The target is a HIT family protein from Bacteroidota.

Target sequence: MASIFTKIINGEIPSYKIAENDQYIAILDAFPLVEGHVLVIPKQEVDKIFDLDKETYSGLMDFAYDIAKAIEKAIPCLRVGVAVVGLEVPHVHVHLVPLNSMDDINFKNPKLQLDSTQMYVIAEKIKSSL

Starting antibody Fv, numbered sequentially along each chain: VH: QVQLVQSGAEVKKPGASVKVSCKASGYTFTDLNIHWVRQAPGQGLEYMGWINPKNGRTNYAQKFQGRVTMTRDTSISTVYMEVRRLRSDDTAVYYCATGYYFIDVWGQGTLVTVSS VL: DIVMTQSPSSLSASVGDRVTITCRASQNVEIWLHWYQHEPGKAPKLLIYAASRLQGGVTSRFSGSGSGTDFTLTISTLQPEDFATYYCLQQFDSPRTFGGGTKVDIK

The predicted pose of the binder on its target:
């Protein structure tokens, strides 16, 4: 019954980890819209973002802020877009998407086909900018 | 690039043990789990289990629980898979495999033949 | 364990044919279903991940669809190099389990 994100947090499914603390984790999206698409996820498994208590919600967004600054340094983009949707996976996750056009944050777009070498390099770039 | 290179083919008698190695390169060894899959002659792929090299935690499919042991040596980026009390129906090609999120990189396979 | 049932177990087809292979899970696996190609003497090769997503470097003749319990792999225009056995794999629950495989023979 654990979500895919809980399995990633527990080490059952390896991810391209950007950063982690006791309450939150940031990983590359497995199905990225663009290079540098990151998910910021609370370790607490809660379905809807506004069902989080305010302390956890605020800490989540503070953590996302630091990750977004690192993405902006590491990935050429006009800005980092922020979105919460959550209809496909019932575990809160904040999308951080490097934008160069409005269409870059269109969840109906085909996802990028990045190989493991490309994904590894992207993750290391963002980590180096933290 | 992520690569997995396995030890060479082995011929064993029933009752013996075999230990197959899988050496990883091209990434930080402790970042990915290593999976083992086998295929007996004329049969399909059979999932055996995984090991997390960071902490040594394992998960075995029930069929293999008690006969299979997976270990790692982080100093040489190598995982080992041992099958004990071999039977003729353990004759198979054994693969190690890995990947982020999904299995997408495979070792070349190791043929283990169990014959009297 | 989640049982993955593939059909057909084997098929023969001509070059240029459209080939459809199905995989049914005994329980809901959401989209955590992957397709592999396995040629004799080679390691398995990932074709489709997460039900419908084409792995990089894989020809677009392959496509996948489905979610939950029913999944399909389609080869739009069968080529001589597509002679192989195809396997689905679920990653939803431990242990991961393969389907029984579908052997595709080219006439």
């Amino acid at each position: 019954m654990a979500s895919i994100f809980t399995k990633i947090i527990n080490g059952e499914i390896p991810s391209y980890k950007i950063a982690e603390n006791d309450q939150y984790i940031a990983i590359l999206d497995a199905f990225p819209l663009v290079e540098g698409h990151v998910l910021v996820i609370p370790k607490q498994e809660v379905d809807k973002i506004f069902d989080l208590d305010k302390e956890t919600y605020s800490g989540l967004m503070d953590f996302a802020y630091d990750i977004a600054k690192a993405i902006e340094k590491a990935i050429p983009c006009l800005r980092v877009g922020v979105a919460v949707v959550g209809l496909e996976v019932p575990h809160v996750h904040v999308h951080l998407v490097p934008l160069n056009s409005m269409d870059d944050i269109n969840f109906k777009n085909p996802k990028l086909q990045l190989d493991s070498t490309q994904m590894y390099v992207i993750a290391e770039k963002i980590k180096s900018s933290l | 690039q992520v690569q997995l290179v396995q030890s060479g083919a082995e011929v064993k008698k029933p009752g013996a043990s075999v230990k197959v190695s899988c050496k990883a390169s091209g990434y930080t060894f402790t970042d990915l789990n290593i999976h083992w899959v086998r295929q007996a002659p004329g049969q399909g792929l059979e999932y055996m289990g995984w090991i997390n090299p960071k902490n040594g935690r394992t998960n075995y499919a029930q069929k293999f629980q008690g006969r299979v042991t997976m270990t790692r040596d982080t100093s040489i980026s190598t995982v080992y898979m041992e099958v004990r009390r071999l039977r003729s129906d353990d004759t198979a090609v054994y693969y190690c495999a890995t990947g982020y999120y999904f299995i997408d990189v495979w070792g070349q396979g190791t043929l283990v033949t169990v014959s009297s | 364990d989640i049982v993955m049932t593939q059909s057909p177990s084997s098929l023969s087809a001509s070059v240029g044919d459209r080939v459809t292979i199905t995989c049914r899970a005994s329980q809901n696996v959401e989209i955590w279903l992957h397709w592999y190609q396995h040629e004799p003497g080679k390691a398995p090769k990932l074709l489709i991940y997460a039900a419908s997503r084409l792995q990089g470097g894989v020809t677009s003749r392959f496509s996948g669809s489905g979610s939950g319990t029913d999944f399909t792999l389609t080869i739009s225009t069968l080529q001589p190099e597509d002679f192989a056995t195809y396997y689905c794999l679920q990653q939803f629950d431990s242990p991961r389990t393969f389907g029984g495989g579908t052997k595709v023979d080219i006439k």

All structures here are computer models, and the binding outcomes are predicted from them rather than measured.

Q: Heavy-chain Tyr100 and Tyr101 both lie against target Ser15 and Tyr16. Tyr101 also touches target Ile8 and Ala30 and hydrogen-bonds to the backbone of Pro14, Tyr16 and Leu28. What consequence do Tyr100 to His and Tyr101 to Trp have for binding?

A: Predicted binding becomes much weaker than in the starting design, which remains the current lead. No reliable bound structure emerges, and the two effects cannot be separated.

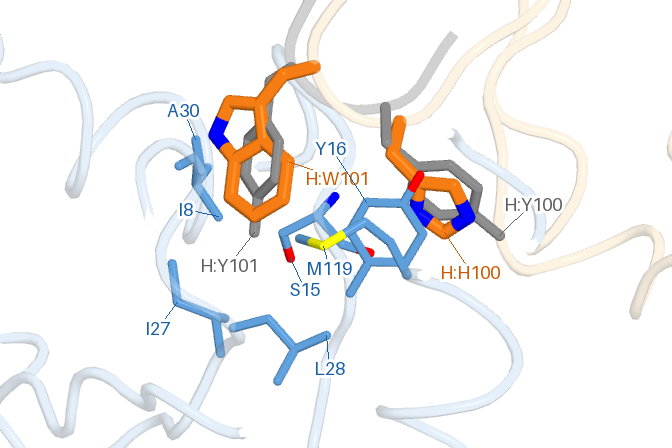
Heavy-chain Tyr100 to His and Tyr101 to Trp near target Ser15, Tyr16 and Leu28, with old side chains gray, new ones orange and target residues blue. These views use one predicted model apiece and draw its polar contacts as dashes; the text follows the consensus of the predictions, so the two can differ.

Q: Light-chain Trp32 rests against target Ile4 and Phe31. Does Trp32 to Val give the target a stronger partner?

A: No, a far weaker one is predicted, with no dependable placement. Valine is probably too small to span both hydrophobic residues.

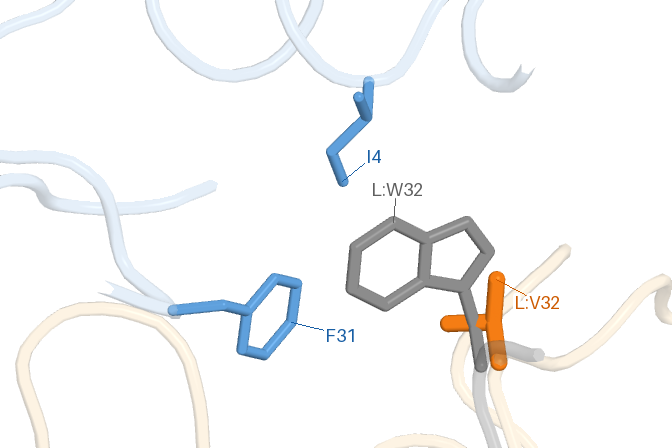
Light-chain Trp32 to Val, overlaid on the earlier pose, beside target Ile4 and Phe31.

Q: Heavy-chain Tyr100 contacts target Ser15 and Tyr16, while light-chain framework residue Tyr49 meets target Phe31. Does a mutant with Tyr100 to Met and Tyr49 to Trp gain or lose affinity?

A: It loses much of its predicted affinity, and its contacts are uncertain. Losing one ring or enlarging the other could spoil the fit.

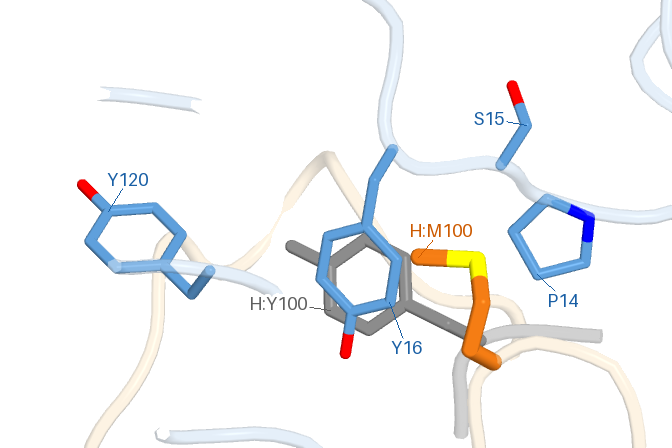
Heavy-chain Tyr100 to Met near target Pro14, Ser15 and Tyr16.

Q: Does light-chain Trp32 to Phe, at the contact with target Ile4 and Phe31, leave binding unchanged?

A: No, computed binding drops sharply, and the complex is poorly defined. Taken with valine, this suggests that the site needs tryptophan's broad double ring.

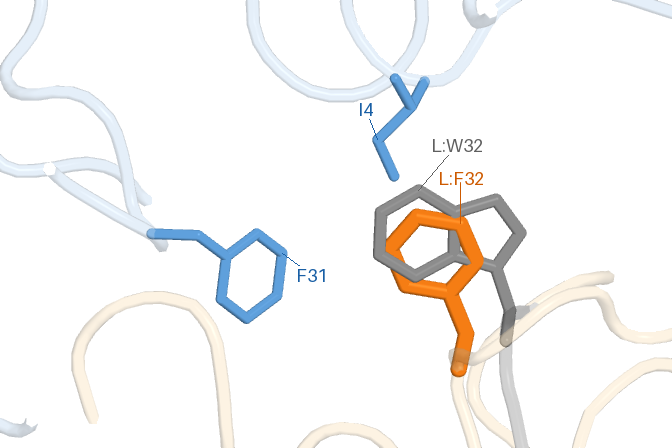
Light-chain Trp32 to Phe beside target Ile4 and Phe31.

Q: Heavy-chain Gly99 grazes target Pro14, and nearby heavy-chain Tyr101 grips the target through packing and hydrogen bonds. Is the mutant with Gly99 to Trp and Tyr101 to Ser a better binder?

A: No, it is predicted to be far poorer, with no clear binding mode. Tryptophan may crowd the CDR-H3 loop, while serine may leave a cavity.

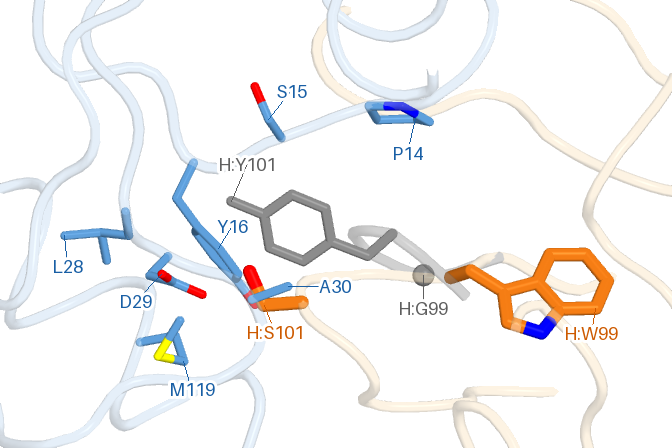
Heavy-chain Gly99 to Trp and Tyr101 to Ser, overlaid on the earlier pose, near target Pro14, Tyr16 and Leu28.

Q: Suppose the current lead acquires heavy-chain Gly99 to Gln, beside target Pro14, and light-chain Leu54 to Tyr, where the backbone hydrogen-bonds to target Gln113. Which way does binding move?

A: Steeply downward, in the prediction. No trustworthy structure shows why, though position 99 may have little room for a side chain.

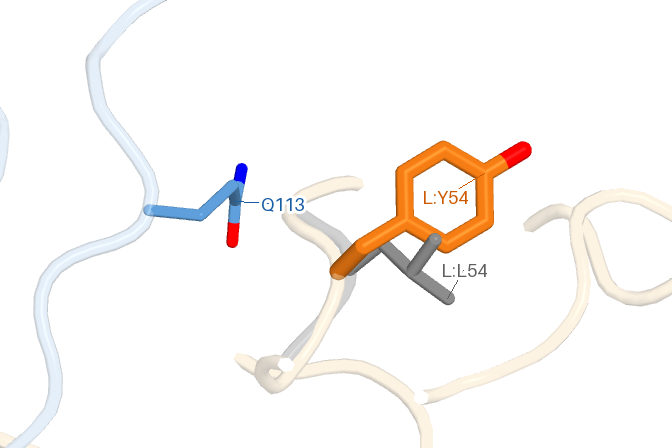
Light-chain Leu54 to Tyr, overlaid on the earlier pose, near target Gln113.

Q: Heavy-chain Phe102 leans on target Phe31, while light-chain Ser94 makes no lasting contact. What do Phe102 to Trp and Ser94 to Asn do to binding?

A: Predicted binding becomes stronger, and this mutant becomes the current lead. Trp102 covers target Ala30 as well as Phe31, and Asn94 hydrogen-bonds to target Glu12. The extra reach of either side chain could account for the gain.

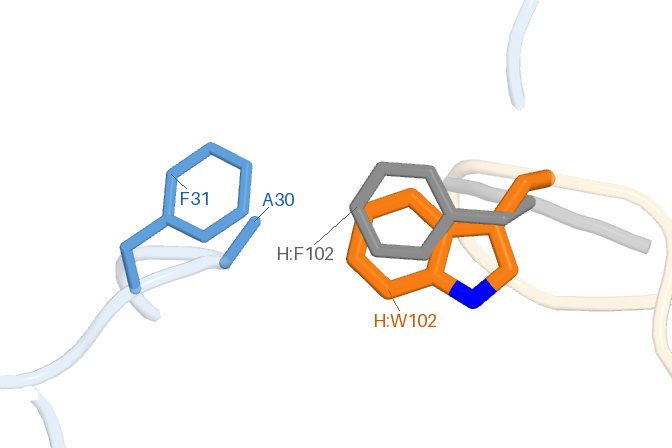
Heavy-chain Phe102 to Trp beside target Ala30 and Phe31.

Q: Heavy-chain Leu32 sits on target Pro14, and heavy-chain Tyr100 on target Ser15 and Tyr16. Do Leu32 to Lys and Tyr100 to Asp make a stronger partner?

A: No, a much weaker one is expected, and its position is unsettled. Both substitutions put charges at packing sites, where shedding water is probably costly.

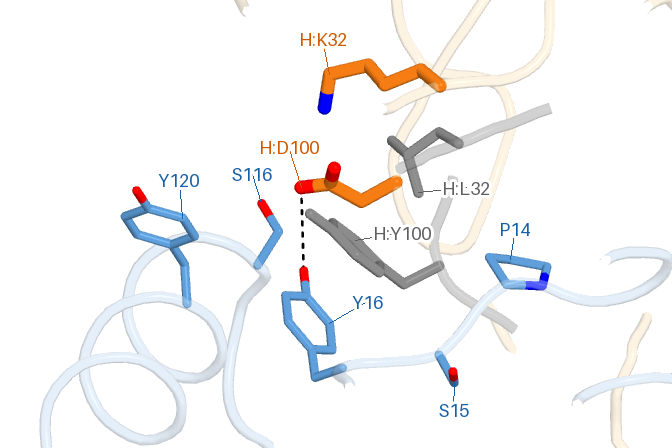
Heavy-chain Leu32 to Lys and Tyr100 to Asp near target Pro14, Ser15 and Tyr16.

Q: With heavy-chain Tyr100 to His alone, at the contact with target Ser15 and Tyr16, does the current lead gain or lose affinity?

A: It loses predicted affinity. Histidine keeps both contacts and adds a hydrogen bond to target Tyr16, which apparently does not make up for the smaller, more polar ring.

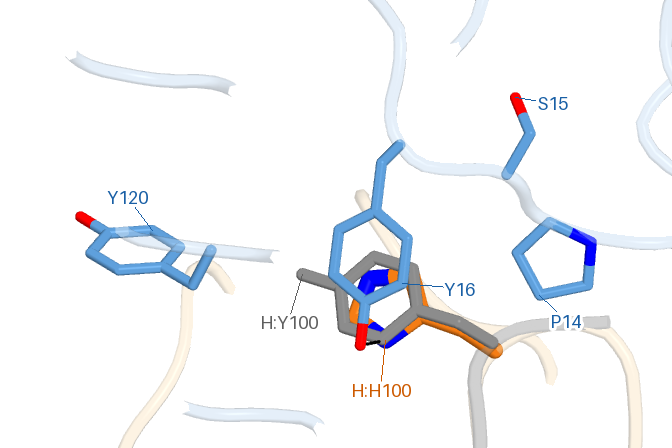
Heavy-chain Tyr100 to His near target Ser15, Tyr16 and Tyr120.

Q: Light-chain Leu54 only brushes target Gln113 in the current lead. Does pairing Leu54 to Ile with the same heavy-chain Tyr100 to His leave binding unchanged?

A: No, modeled binding goes down. His100 makes the same contacts as before, and Ile54 stays peripheral. Heavy-chain Arg57 gains a salt bridge to target Glu12, but heavy-chain Tyr101 loses its hydrogen bond to target Tyr16, and light-chain Tyr49 leaves target Phe31. Isoleucine seemingly cannot offset the histidine.

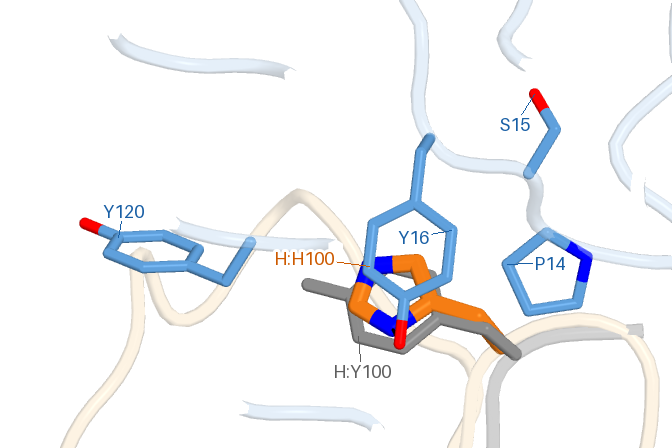
Heavy-chain Tyr100 to His beside target Pro14, Ser15 and Tyr16.

Q: Light-chain Ala50 presses against target Phe31. Is the Ala50 to Gly mutant a better binder than the current lead?

A: Yes, it is predicted to be better and takes over as the current lead. Glycine hardly reaches Phe31, but light-chain Phe92 now meets target Ile4, and light-chain Asp93 forms a salt bridge with target Lys7. Removing a methyl group may let the neighboring loop settle closer.

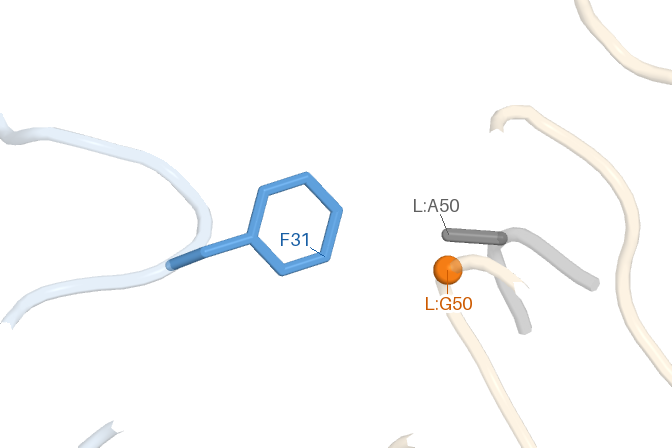
Light-chain Ala50 to Gly beside target Phe31.

Q: Heavy-chain Tyr101 touches target Ile8, Ser15, Tyr16 and Ala30 and hydrogen-bonds to the target's backbone. Light-chain Gln55 bonds through its own backbone to target Gln113. Where would Tyr101 to Trp with Gln55 to Arg move binding?

A: Far downward, by prediction. Trp101 still nestles against the target but loses Ile8 and the hydrogen bonds. Arg55 has no steady partner, and heavy-chain Trp102 loses target Ala30. Tyrosine's shape and hydroxyl probably matter, although arginine may share the blame.

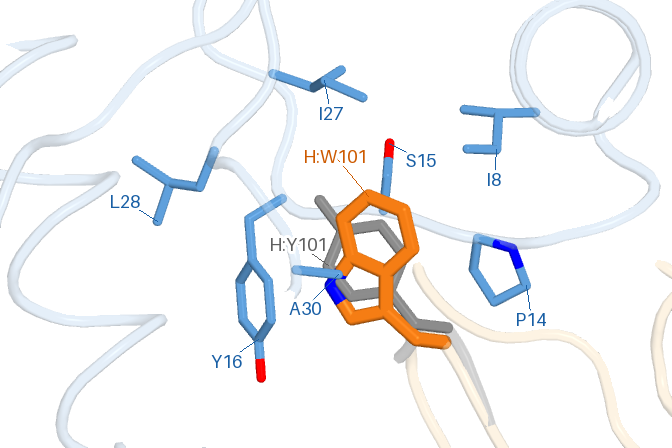
Heavy-chain Tyr101 to Trp among target Ile8, Tyr16, Leu28 and Ala30.

Q: Heavy-chain Leu32 contacts target Pro14, and heavy-chain Trp102 covers target Ala30 and Phe31. How do Leu32 to Trp and Trp102 to Met affect binding?

A: Computed binding becomes much weaker, without a credible docked arrangement. Crowding at position 32 and lost aromatic surface at 102 are both plausible causes.

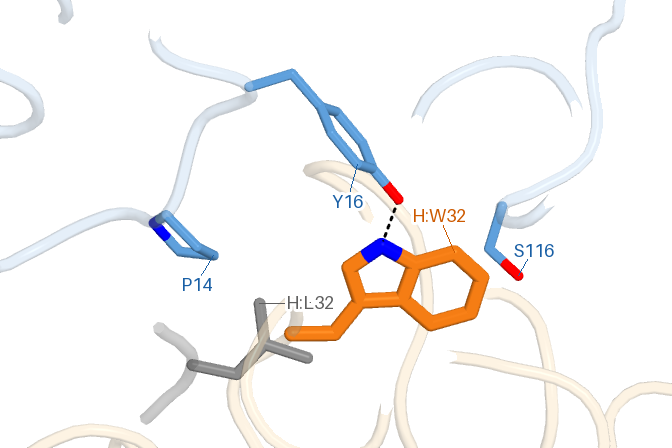
Heavy-chain Leu32 to Trp near target Pro14, Tyr16 and Ser116.

Q: Heavy-chain Tyr101 holds the target around Tyr16 and Leu28, while light-chain Gly56 skims target Gln113. Do Tyr101 to Ser and Gly56 to Lys yield a stronger partner?

A: No, a far weaker one is predicted, with uncertain geometry. Serine's inability to fill tyrosine's space is the likelier cause, though it is not tested alone.

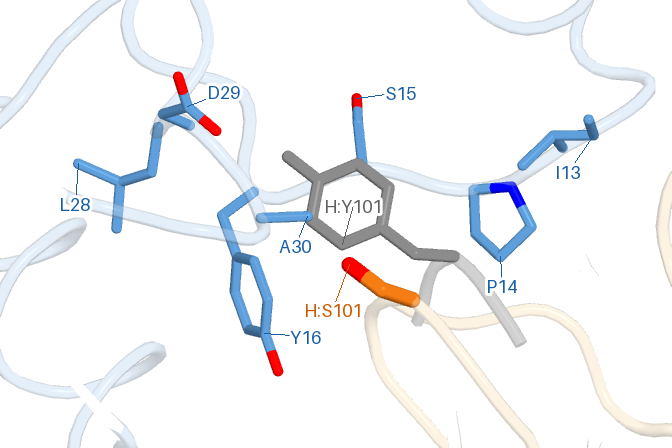
Heavy-chain Tyr101 to Ser near target Ser15, Tyr16 and Leu28.

Q: Heavy-chain Asn33 touches target Pro14 and hydrogen-bonds to the backbone of Gly11 and Glu12. The backbone of light-chain Leu54 bonds to target Gln113. Is affinity gained or lost with Asn33 to Tyr and Leu54 to Phe?

A: Predicted affinity falls heavily, and the new contacts cannot be established. Tyrosine may be too long to reproduce asparagine's close hydrogen bonds, but phenylalanine could also contribute.

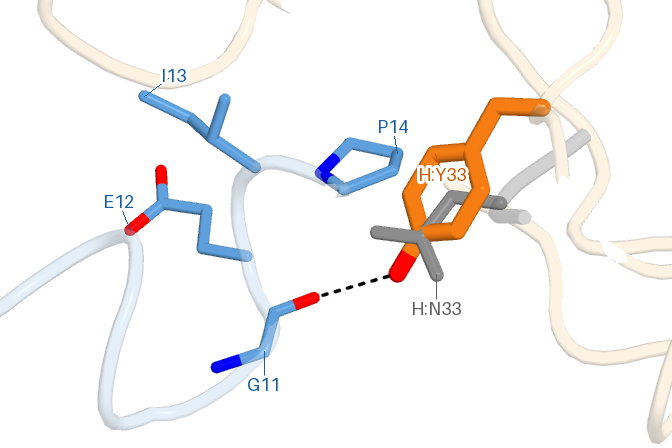
Heavy-chain Asn33 to Tyr near target Gly11, Glu12 and Pro14.

Q: Light-chain Arg53 lies against target Phe31 and Lys111 and hydrogen-bonds to the backbone of Lys111 and Leu112. The backbone of light-chain Gln55 bonds to target Gln113. Do Arg53 to Phe and Gln55 to Glu leave binding unchanged?

A: No, predicted binding goes up, making this the current lead. Phe53 keeps the packing without the hydrogen bonds, and Glu55 makes no persistent contact. A ring may suit target Phe31 better, and both substitutions make the loop less positive near target Lys111, so neither earns sole credit.

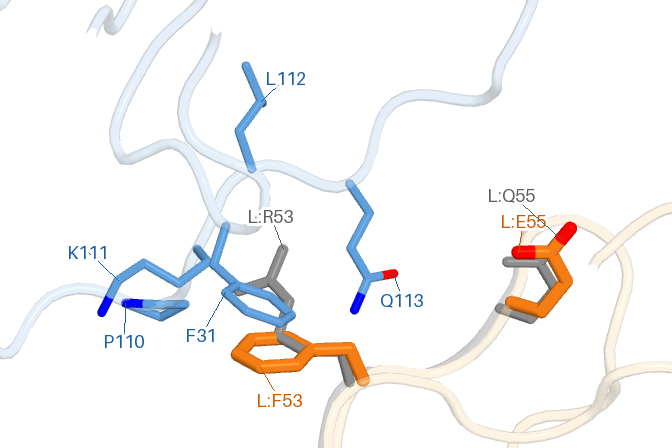
Light-chain Arg53 to Phe and Gln55 to Glu near target Phe31, Lys111 and Gln113.

This mutant is the best overall, predicted to bind far better than the start. It carries heavy-chain Phe102 to Trp and light-chain Ala50 to Gly, Arg53 to Phe, Gln55 to Glu and Ser94 to Asn.

Final sequence: VH: QVQLVQSGAEVKKPGASVKVSCKASGYTFTDLNIHWVRQAPGQGLEYMGWINPKNGRTNYAQKFQGRVTMTRDTSISTVYMEVRRLRSDDTAVYYCATGYYWIDVWGQGTLVTVSS VL: DIVMTQSPSSLSASVGDRVTITCRASQNVEIWLHWYQHEPGKAPKLLIYGASFLEGGVTSRFSGSGSGTDFTLTISTLQPEDFATYYCLQQFDNPRTFGGGTKVDIK

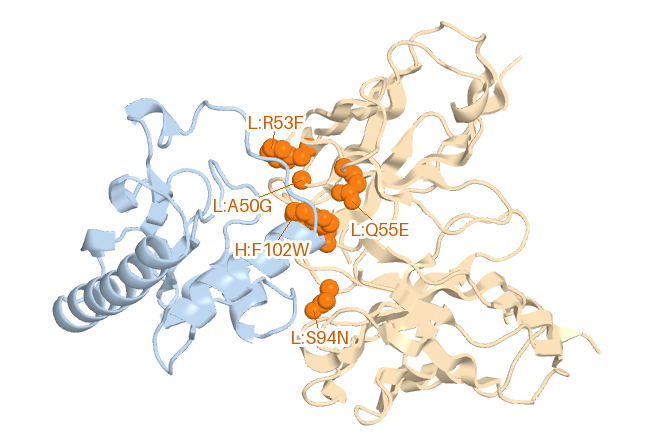
The final complex, with the target pale blue, the binder pale orange and the side chains that differ from the start as orange spheres.

The predictions favor an aromatic enclosure for target Phe31, built from heavy-chain Trp102 and light-chain Trp32, Tyr49 and Phe53, with glycine at light-chain position 50. Along target Gly11 to Tyr16, they favor keeping heavy-chain Leu32 and Tyr100 for packing, and Asn33 and Tyr101 for both packing and hydrogen bonds to the backbone. Polar partners complete the modeled interface: heavy-chain Arg57 and light-chain Asn94 for target Glu12, and light-chain Asp93 for target Lys7.

They argue most directly against shrinking light-chain Trp32 or placing histidine at heavy-chain 100. Paired substitutions also caution against replacing heavy-chain Tyr101, adding bulk at heavy-chain 32, 33 or 99, and putting charges at heavy-chain 32 and 100.